A nanobody against a Corynebacterium helix-turn-helix regulator: side chains at the interface

The surface covered by the binder is a mixed one. At its centre, helices of the target present a greasy patch of leucines and alanines. Around this lie two glutamates, exposed backbone in the loops between helices, and a proline- and histidine-rich loop towards the end of the chain. The target is a helix-turn-helix transcriptional regulator from Corynebacterium, and the sequence shown may be only one domain of it. The binder is a nanobody, a single antibody domain that makes contact mainly through three loops, CDR1, CDR2 and CDR3. The structures are computed, and every effect on binding is a model's reasonable guess, not a measurement.

Target sequence: MNTLYSPGAIPVFELRHRVRLAREHASLSQGELAEASGLSRPGIAKIEQGSTKPRRTTLLLIALATGVDSYWLETGESPKTNAFRAPHPPDEHTS

Starting nanobody sequence: EVQLVESGGGLVQAGGSLGLSCSASGLTSSIRVYGWYRQAPGKQREFVARIYTSGKANYADTVKGRFTISRDNAKNTVYLQMNSLKPEDTAVYYCSSLDGDANQYWGQGTLVTVSS

The predicted pose of the binder on its target:
């Protein structure tokens, strides 16, 4: 009998990996993400290579364009329940 | 002031079809991404579909093959064709948009009720 398991190190995803994962989650090329977000294609490529650390506003643009959670994109962690949700639509009309 | 206005919601029998539309007005720049989201009572809002300027679309797994998103750039309008509707599709449907200046806008929502 054999067991198909080999123990080993578990690498940690960095921001550059999460940006790529966000883009691939939306099935976008780097050029398509640039078009969708209004960012430059070379800028996206540098972020995914890890040669540029993006500002928080750049990460927000990427998150909005790809549909991923912006807190997760920035930190790699699951969001808390309410602070980072999209705003609710307006309540019932007031007469 | 940018406004998104959804229409087309209503009551439909399971297995039926319904088309939603959402018109954008007051734009200061072009819309790069339109989306549809939905929220059932007591649940968190969930993604349904989005469409990019290229015409590429993404769908939630729960609606793939049944729903189709499309856009008419000349009319600044996004559509959601919903076929083979199920009671679990019952929700308020919201359209969203992302413009070229990184502003995100939301509509007020339209109710879709699917009776069994």
């Amino acid at each position: 009998m054999n067991t198909l398991y080999s123990p080993g190190a578990i690498p940690v995803f960095e921001l550059r990996h999460r940006v790529r994962l966000a883009r691939e989650h939306a099935s976008l090329s780097q050029g398509e993400l640039a078009e969708a977000s209004g960012l430059s294609r070379p800028g996206i490529a540098k972020i995914e290579q890890g040669s540029t650390k993006p500002r928080r506003t750049t990460l927000l643009l990427i998150a909005l364009a790809t549909g991923v959670d912006s807190y997760w994109l920035e930190t790699g962690e699951s969001p808390k329940t309410n602070a980072f949700r999209a705003p609710h639509p307006p309540d019932e009309h007031t007469s | 002031e940018v406004q998104l206005v959804e229409s087309g919601g209503g009551l439909v029998q399971a297995g039926g079809s319904l088309g939603l539309s959402c018109s954008a007005s007051g734009l200061t720049s072009s819309i790069r991404v339109y989306g549809w989201y939905r929220q059932a009572p007591g649940k968190q809002r969930e993604f349904v579909a989005r469409i990019y300027t290229s015409g590429k679309a993404n769908y939630a797994d729960t609606v793939k093959g049944r729903f189709t998103i499309s856009r008419d750039n000349a009319k600044n309008t996004v559509y959601l064709q919903m076929n083979s509707l199920k009671p679990e599709d019952t929700a308020v449907y919201y359209c969203s948009s992302l413009d070229g200046d990184a502003n995100q806008y939301w509509g007020q929502g339209t109710l879709v009720t699917v009776s069994s």

Residues are numbered sequentially along each chain shown, not by an antibody scheme. In the starting design, CDR1 and CDR2 supply most of the polar contacts, and CDR3 lays Leu98 and Ala102 against the target's leucines. Lys56 of the binder forms a salt bridge with the target's Glu32. This design is the first parent.

The first mutant carries Y52G, in CDR2. In the parent, Tyr52 rests against Leu28 and Ala36 of the target, and its side chain hydrogen-bonds to the backbone of Ala65. In silico, Y52G should lower affinity for the target by a wide margin, so the parent is kept. The model no longer settles on a reliable placement of the binder. Glycine has no side chain with which to replace either contact, which probably accounts for the loss.

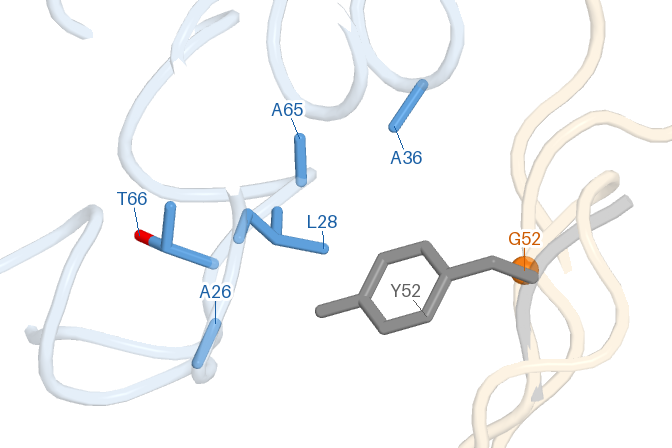
Close-up of Y52G laid onto the parent's pose, with the old side chain in gray, the new residue in orange and target residues Ala26, Leu28, Ala36, Ala65 and Thr66 in blue. Here and below, any dashes link polar atoms that lie close in one sampled model; only those that persist from model to model count as bonds in the text.

The next mutant combines V33I in CDR1 with N58S in CDR2. Val33 only grazes the target's Ala36, whereas Asn58 lies on Ala26 and hydrogen-bonds to its backbone. Set against the parent, the pair is predicted to underperform it, and neither swap is kept. Ile33 now sits against Ala36 and Ala65, but Ser58 holds no lasting contact and Leu98 loses Ala65. Serine's shorter side chain may fail to reach Ala26, though the pair does not show which swap does the harm.

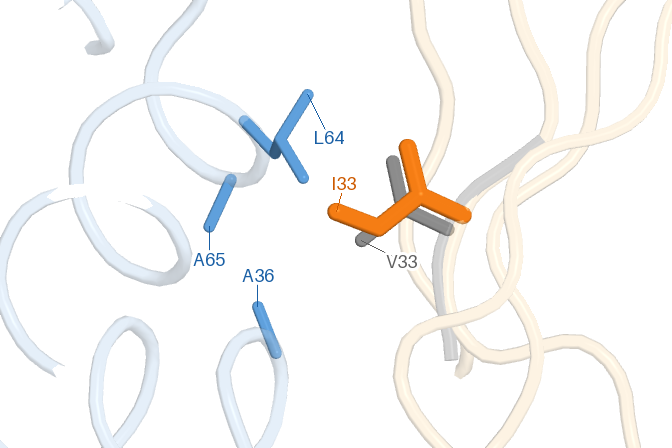
Close-up of V33I, with target residues Ala36, Leu64 and Ala65.

N58D returns to the same CDR2 position by itself. The parent's Asn58 still has its hydrogen bond to the backbone of Ala26 and its contact with that residue. In the event of N58D, affinity for the target will probably decrease, and steeply; the parent stands. No trustworthy pose emerges. Aspartate is close to asparagine in size but negatively charged, so the likely problem is a charge where a neutral polar group had served.

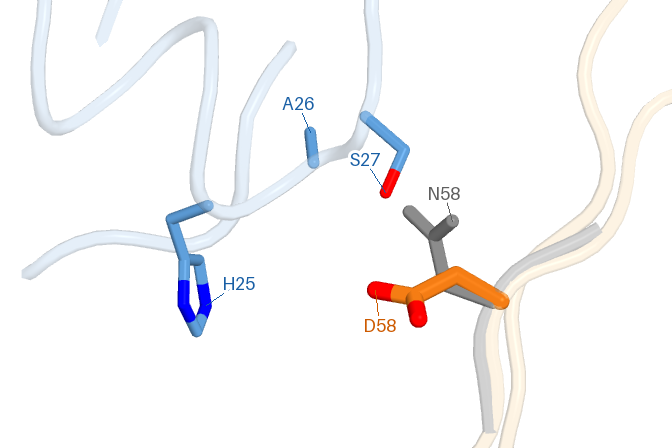
Close-up of N58D laid onto the parent's pose, with target residues His25, Ala26 and Ser27.

Another double mutant joins R32Y in CDR1 to L98F in CDR3. Arg32 hydrogen-bonds to the backbone of the target's Glu35 and lies against Ala36 and Gly38, while Leu98 covers Leu64 and Ala65. If we introduce both swaps, what we will see, on this prediction, is far looser binding, and the parent is unchanged. The placement becomes unreliable, so there are no new contacts to read. Losing arginine's positive charge near Glu35 may matter, but the pair cannot separate that from the effect of Phe98.

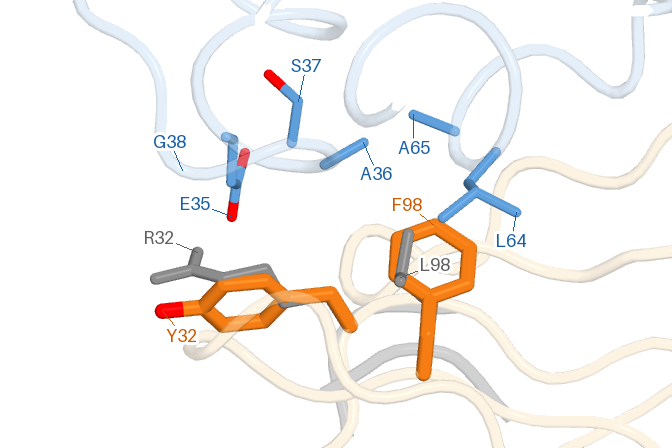
Close-up of R32Y and L98F laid onto the parent's pose, with target residues Glu35, Ala36, Ser37, Gly38, Leu64 and Ala65.

T28I changes a CDR1 residue that has no lasting contact with the target. In silico, T28I should raise affinity for the target, and the swap is carried forward into a new parent. Ile28 does not touch the target either. The differences lie elsewhere: Val33 now rests on Ala36, Arg45 on His88 and Ala102 on Leu60. Any benefit would have to be indirect, and the contacts do not explain how it arises.

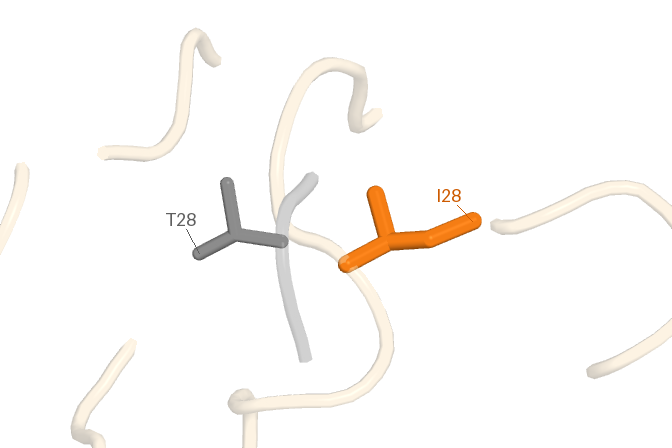
Close-up of T28I, with the old binder laid onto the new pose; no target residue is close enough to be drawn.

D101S lies in CDR3, where Asp101 makes only light contact with the target's Leu61. Set beside the parent, this mutant is predicted to match it, and the swap is not adopted. Ser101 touches Leu61 just as lightly. With so little contact before or after, a small polar residue seems able to stand in for the acidic one in this parent.

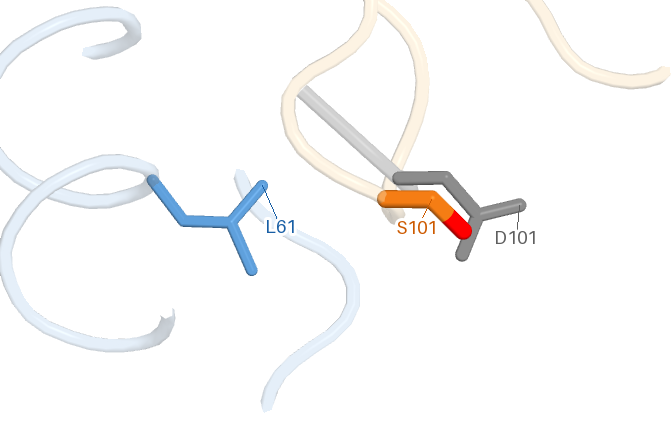
Close-up of D101S, with target residue Leu61.

G100A alters the neighbouring CDR3 position, where Gly100 brushes Ser37 and Leu61 of the target. In the event of G100A, affinity for the target will probably stay put, and glycine remains in the parent. Ala100 adds a slight touch on Gly38, and Leu98 gains Leu61, but Arg32 gives up its contact with Gly38. A single methyl group is a small change, which fits the small effect.

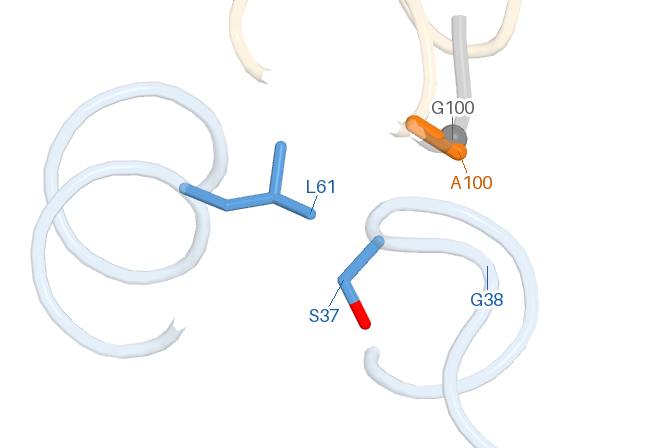
Close-up of G100A, with target residues Ser37, Gly38 and Leu61.

The following mutant takes L98R and G100M together, both in CDR3. Leu98 covers the target's Leu64 and Ala65, and Gly100 skims Ser37 and Leu61. If we introduce the two swaps, what we will see is binding predicted to be much looser, so neither is kept. The model finds no dependable pose. A charged arginine is a poor match for a patch of leucine and alanine, but the bulk of Met100 could also contribute.

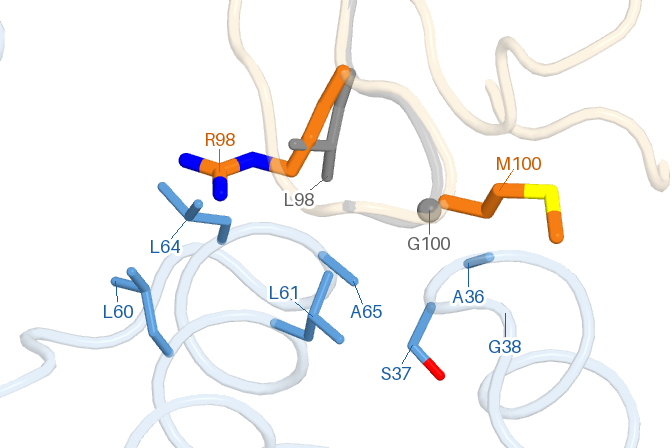
Close-up of L98R and G100M laid onto the parent's pose, with target residues Ala36, Ser37, Gly38, Leu60, Leu61, Leu64 and Ala65.

L98F now appears without a partner. The parent's Leu98 still lies on Leu64 and Ala65 of the target. In silico, L98F should raise affinity for the target, and Phe98 joins Ile28 in the new parent. Phe98 keeps both contacts and adds Leu61, while Gln104 of the binder moves against Leu64. The larger aromatic ring probably covers more of the greasy patch than leucine could.

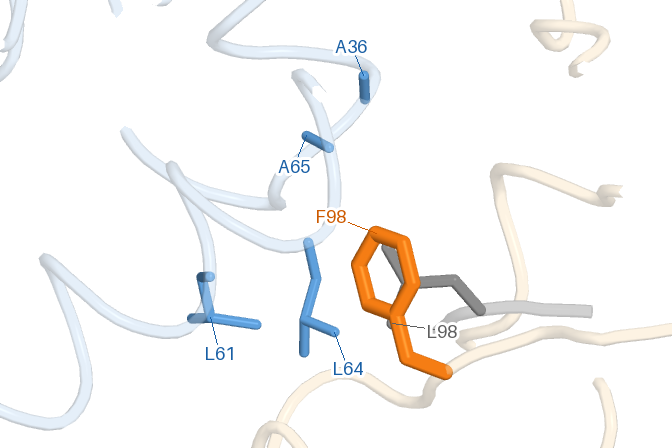
Close-up of L98F, with target residues Ala36, Leu61, Leu64 and Ala65.

Two CDR2 swaps, R50S and N58M, are made together in the next mutant. Arg50 hydrogen-bonds to the backbone of the target's Thr66, and Asn58 to the backbone of Ala26. Measured against the parent, the pair is predicted to underperform it badly, and both residues are restored. No firm pose remains. Neither serine, which is much shorter than arginine, nor methionine, which is nonpolar, is a natural replacement for the lost hydrogen bonds, but the two effects cannot be told apart.

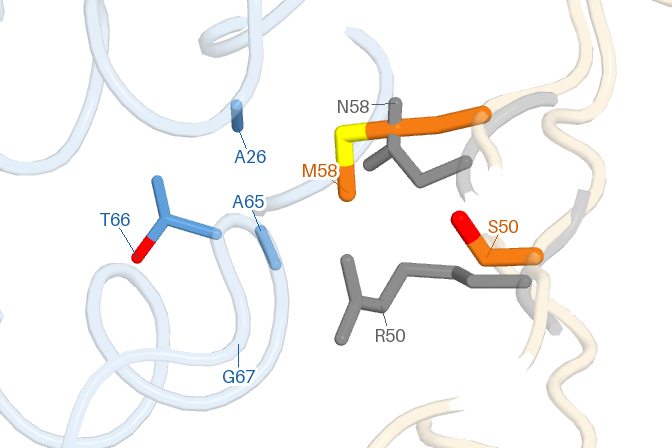
Close-up of N58M and R50S, with target residues Ala26, Ala65, Thr66 and Gly67.

T53N in CDR2 is paired with D99F in CDR3. Both parent residues have only passing contact with the target, Thr53 with Glu35 and Asp99 with Leu61. In the event of T53N and D99F, affinity for the target will probably decrease by a large amount, and the parent is retained. Asn53 and Phe99 each lose even that light touch. So large a drop is more than these contacts explain, and the responsible swap cannot be identified.

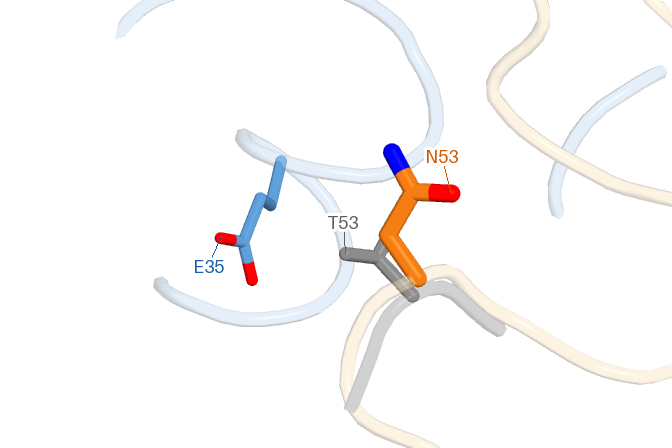
Close-up of T53N, with target residue Glu35.

R32Y returns, this time with T53S. Arg32 hydrogen-bonds to the backbone of the target's Glu35 and rests on Ala36 and Gly38; Thr53 just reaches Glu35. If we introduce this pair, what we will see is a predicted large loosening of binding, so the parent continues unchanged. Again the binder has no reliable placement. Tyrosine lacks arginine's positive charge beside an acidic residue, a plausible cause, although T53S is present as well.

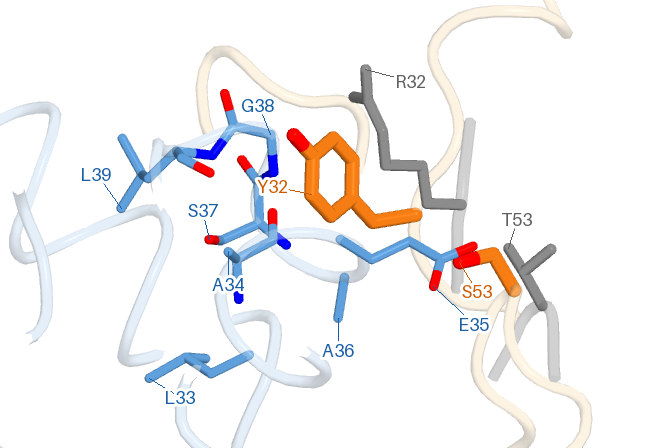
Close-up of R32Y and T53S laid onto the parent's pose, with target residues Leu33, Ala34, Glu35, Ala36, Ser37, Gly38 and Leu39.

D101S is tried again, now in the parent that carries Phe98. Here Asp101 has a slight contact with the target's Thr57. In silico, D101S should lower affinity for the target markedly, and aspartate is kept. Ser101 touches Leu61 lightly instead, and Arg32 gains Ser37. The same swap was predicted to be neutral when residue 98 was leucine, so its effect appears to depend on its surroundings; the contacts do not say why.

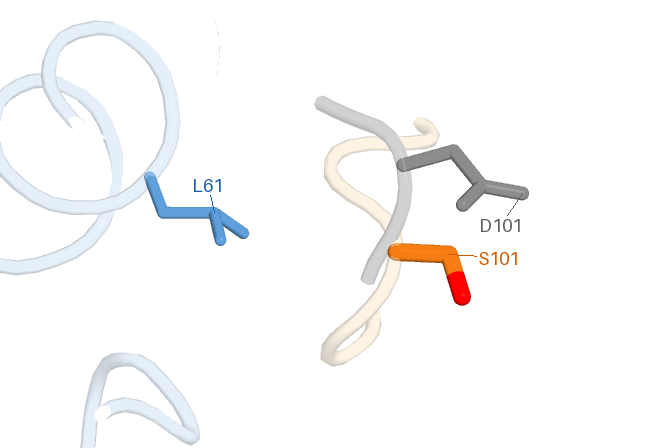
Close-up of D101S, with target residue Leu61.

The next mutant pairs F98L with Q104I in CDR3. Phe98 covers Leu61, Leu64 and Ala65 of the target, and Gln104 lies on Leu64. Compared with the parent, the pair is predicted to underperform it, and both swaps are dropped. Leu98 loses Leu61, while Ile104 keeps Leu64. Leucine's smaller, non-aromatic side chain is a likely contributor, though Q104I may share the blame.

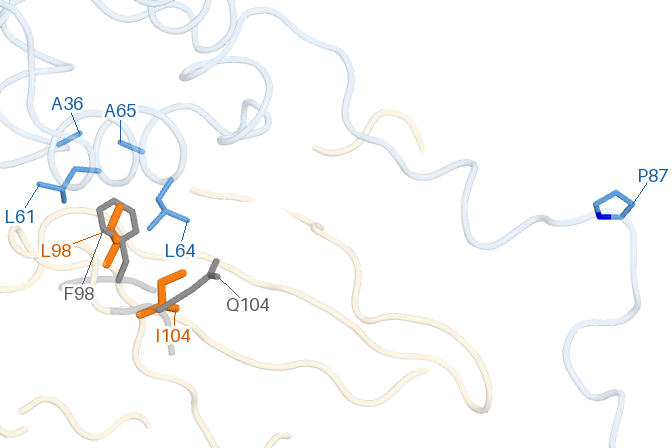
Close-up of F98L and Q104I, with target residues Ala36, Leu61, Leu64, Ala65 and Pro87.

G100V and D101S are then introduced together. In the parent, Gly100 grazes the target's Leu61 and Asp101 its Thr57. In the event of this pair, affinity for the target will probably increase, and both swaps enter the parent alongside Ile28 and Phe98. Val100 brushes Ser37, Gly38 and Leu61, Ser101 still skims Thr57, and Arg32 loses Gly38. A side chain larger than glycine's may fill space near the target. The gain belongs to the pair, since D101S alone was predicted to be harmful in the previous parent and G100V has not been tried alone.

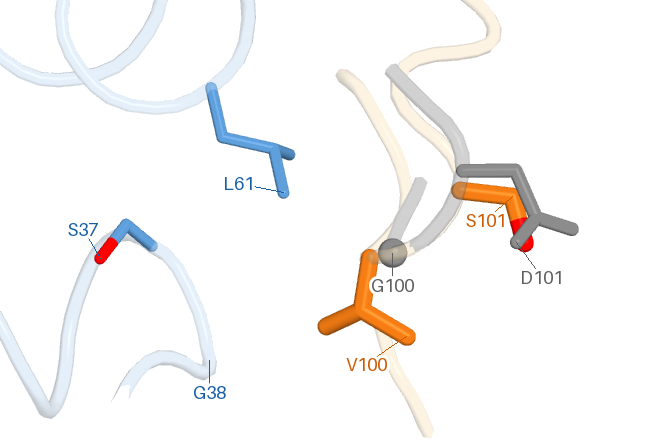
Close-up of G100V and D101S, with target residues Ser37, Gly38 and Leu61.

F98L is now made singly in this parent, where Phe98 lies against Leu61, Leu64 and Ala65 of the target. If we introduce F98L, what we will see is looser binding, by prediction, and phenylalanine stays. Leu98 still reaches the same three residues; Val100 gains Gly38, and Val33 loses Ala36. Since the partners are unchanged, the loss more likely reflects how well leucine, with less surface and no ring, covers them.

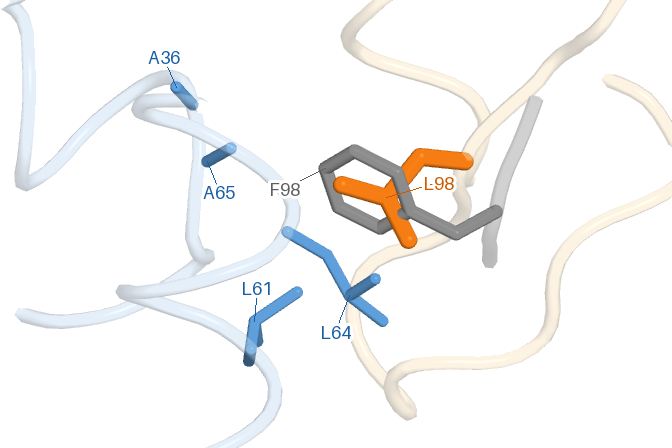
Close-up of F98L, with target residues Ala36, Leu61, Leu64 and Ala65.

A102L enlarges a CDR3 residue that rests on the target's Leu60 and Leu61. In silico, A102L should lower affinity for the target severely, and alanine is retained. Leu102 keeps both leucines and adds Thr57, yet the whole binder shifts its pose. The extra bulk may be too much for the space available, so one more contact does not amount to a better fit.

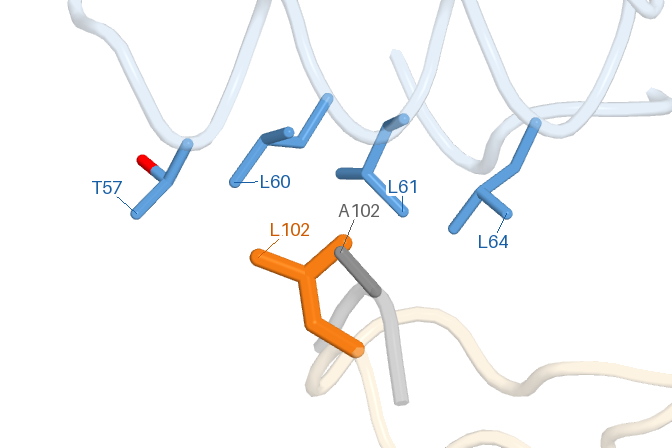
Close-up of A102L, with target residues Thr57, Leu60, Leu61 and Leu64.

V100R replaces the valine whose contacts with Ser37, Gly38 and Leu61 of the target are all slight. Held against the parent, this mutant is predicted to match it, and valine remains. Arg100 settles on Gly38, while Arg32 loses its hydrogen bond to the backbone of Glu35. The position seems to accept a long charged side chain as readily as a compact greasy one, perhaps because it touches the target so lightly.

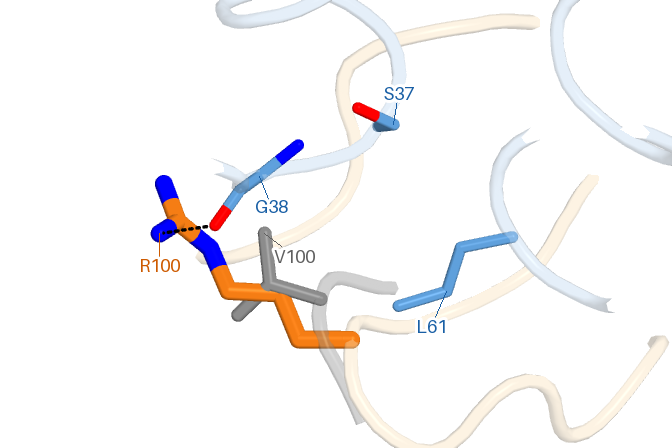
Close-up of V100R, with target residues Ser37, Gly38 and Leu61.

R50T tests the CDR2 arginine by itself. The parent's Arg50 hydrogen-bonds to the backbone of the target's Thr66. In the event of R50T, affinity for the target will probably decrease greatly, and arginine is kept. The model gives no dependable pose. Threonine is much shorter and uncharged, and probably cannot take over arginine's role.

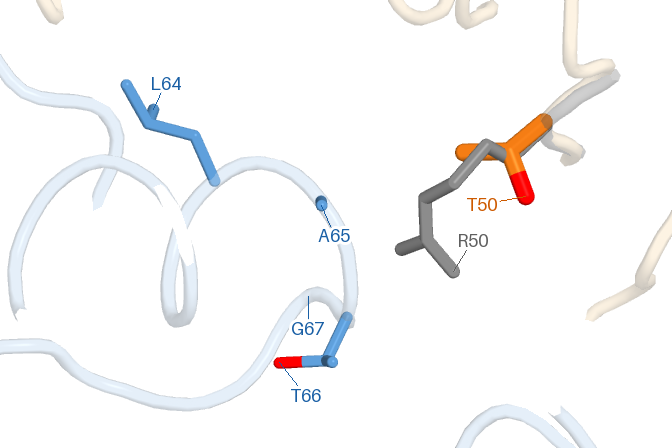
Close-up of R50T laid onto the parent's pose, with target residues Leu64, Ala65, Thr66 and Gly67.

The best design overall is therefore the parent carrying T28I, L98F, G100V and D101S. It is predicted to bind far better than the starting nanobody, and its modelled interface is a confident one.

Final nanobody sequence: EVQLVESGGGLVQAGGSLGLSCSASGLISSIRVYGWYRQAPGKQREFVARIYTSGKANYADTVKGRFTISRDNAKNTVYLQMNSLKPEDTAVYYCSSFDVSANQYWGQGTLVTVSS

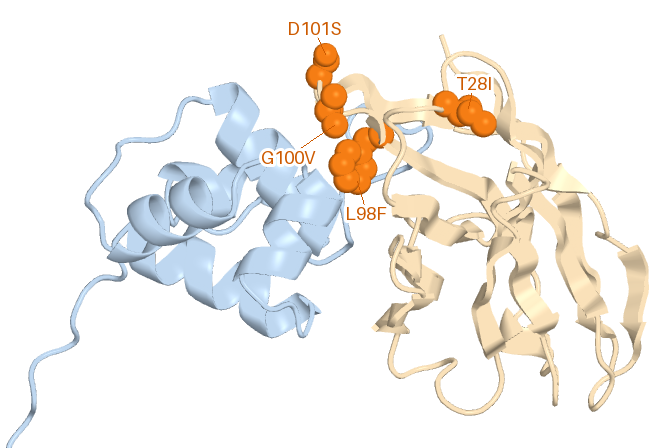
The whole final complex, with the target in pale blue, the binder in pale orange and the side chains that differ from the start as orange spheres.

For this target, the predictions favor a binder with a greasy, aromatic centre and a polar rim. At position 98, phenylalanine is preferred to leucine over the target's Leu61, Leu64 and Ala65, and arginine fared badly there, though only in company with G100M. Position 102 favors a small residue: alanine fits against Leu60 and Leu61, and leucine appears too large. In CDR2, Tyr52 and Arg50 look hard to replace, since glycine at the first and threonine at the second are each predicted to cost a great deal. Asn58 favors a neutral side chain that can hydrogen-bond to the backbone of Ala26; aspartate alone is predicted to be very harmful, and serine and methionine appear only in losing pairs.

Arg32 is probably worth keeping, because both pairs containing tyrosine there fall sharply, but its value cannot rest on the Glu35 hydrogen bond alone, which V100R loses at no predicted cost. Lys56, with its salt bridge to Glu32, persists in the final model but is never tested. Position 100 is tolerant, and position 101 depends on its neighbours: serine is predicted to be neutral, harmful or part of a gain according to context. Ile28 is favored without touching the target. What the predictions advise against is removing CDR2's anchoring side chains, placing a negative charge at position 58, or adding bulk at position 102 merely to gain a contact.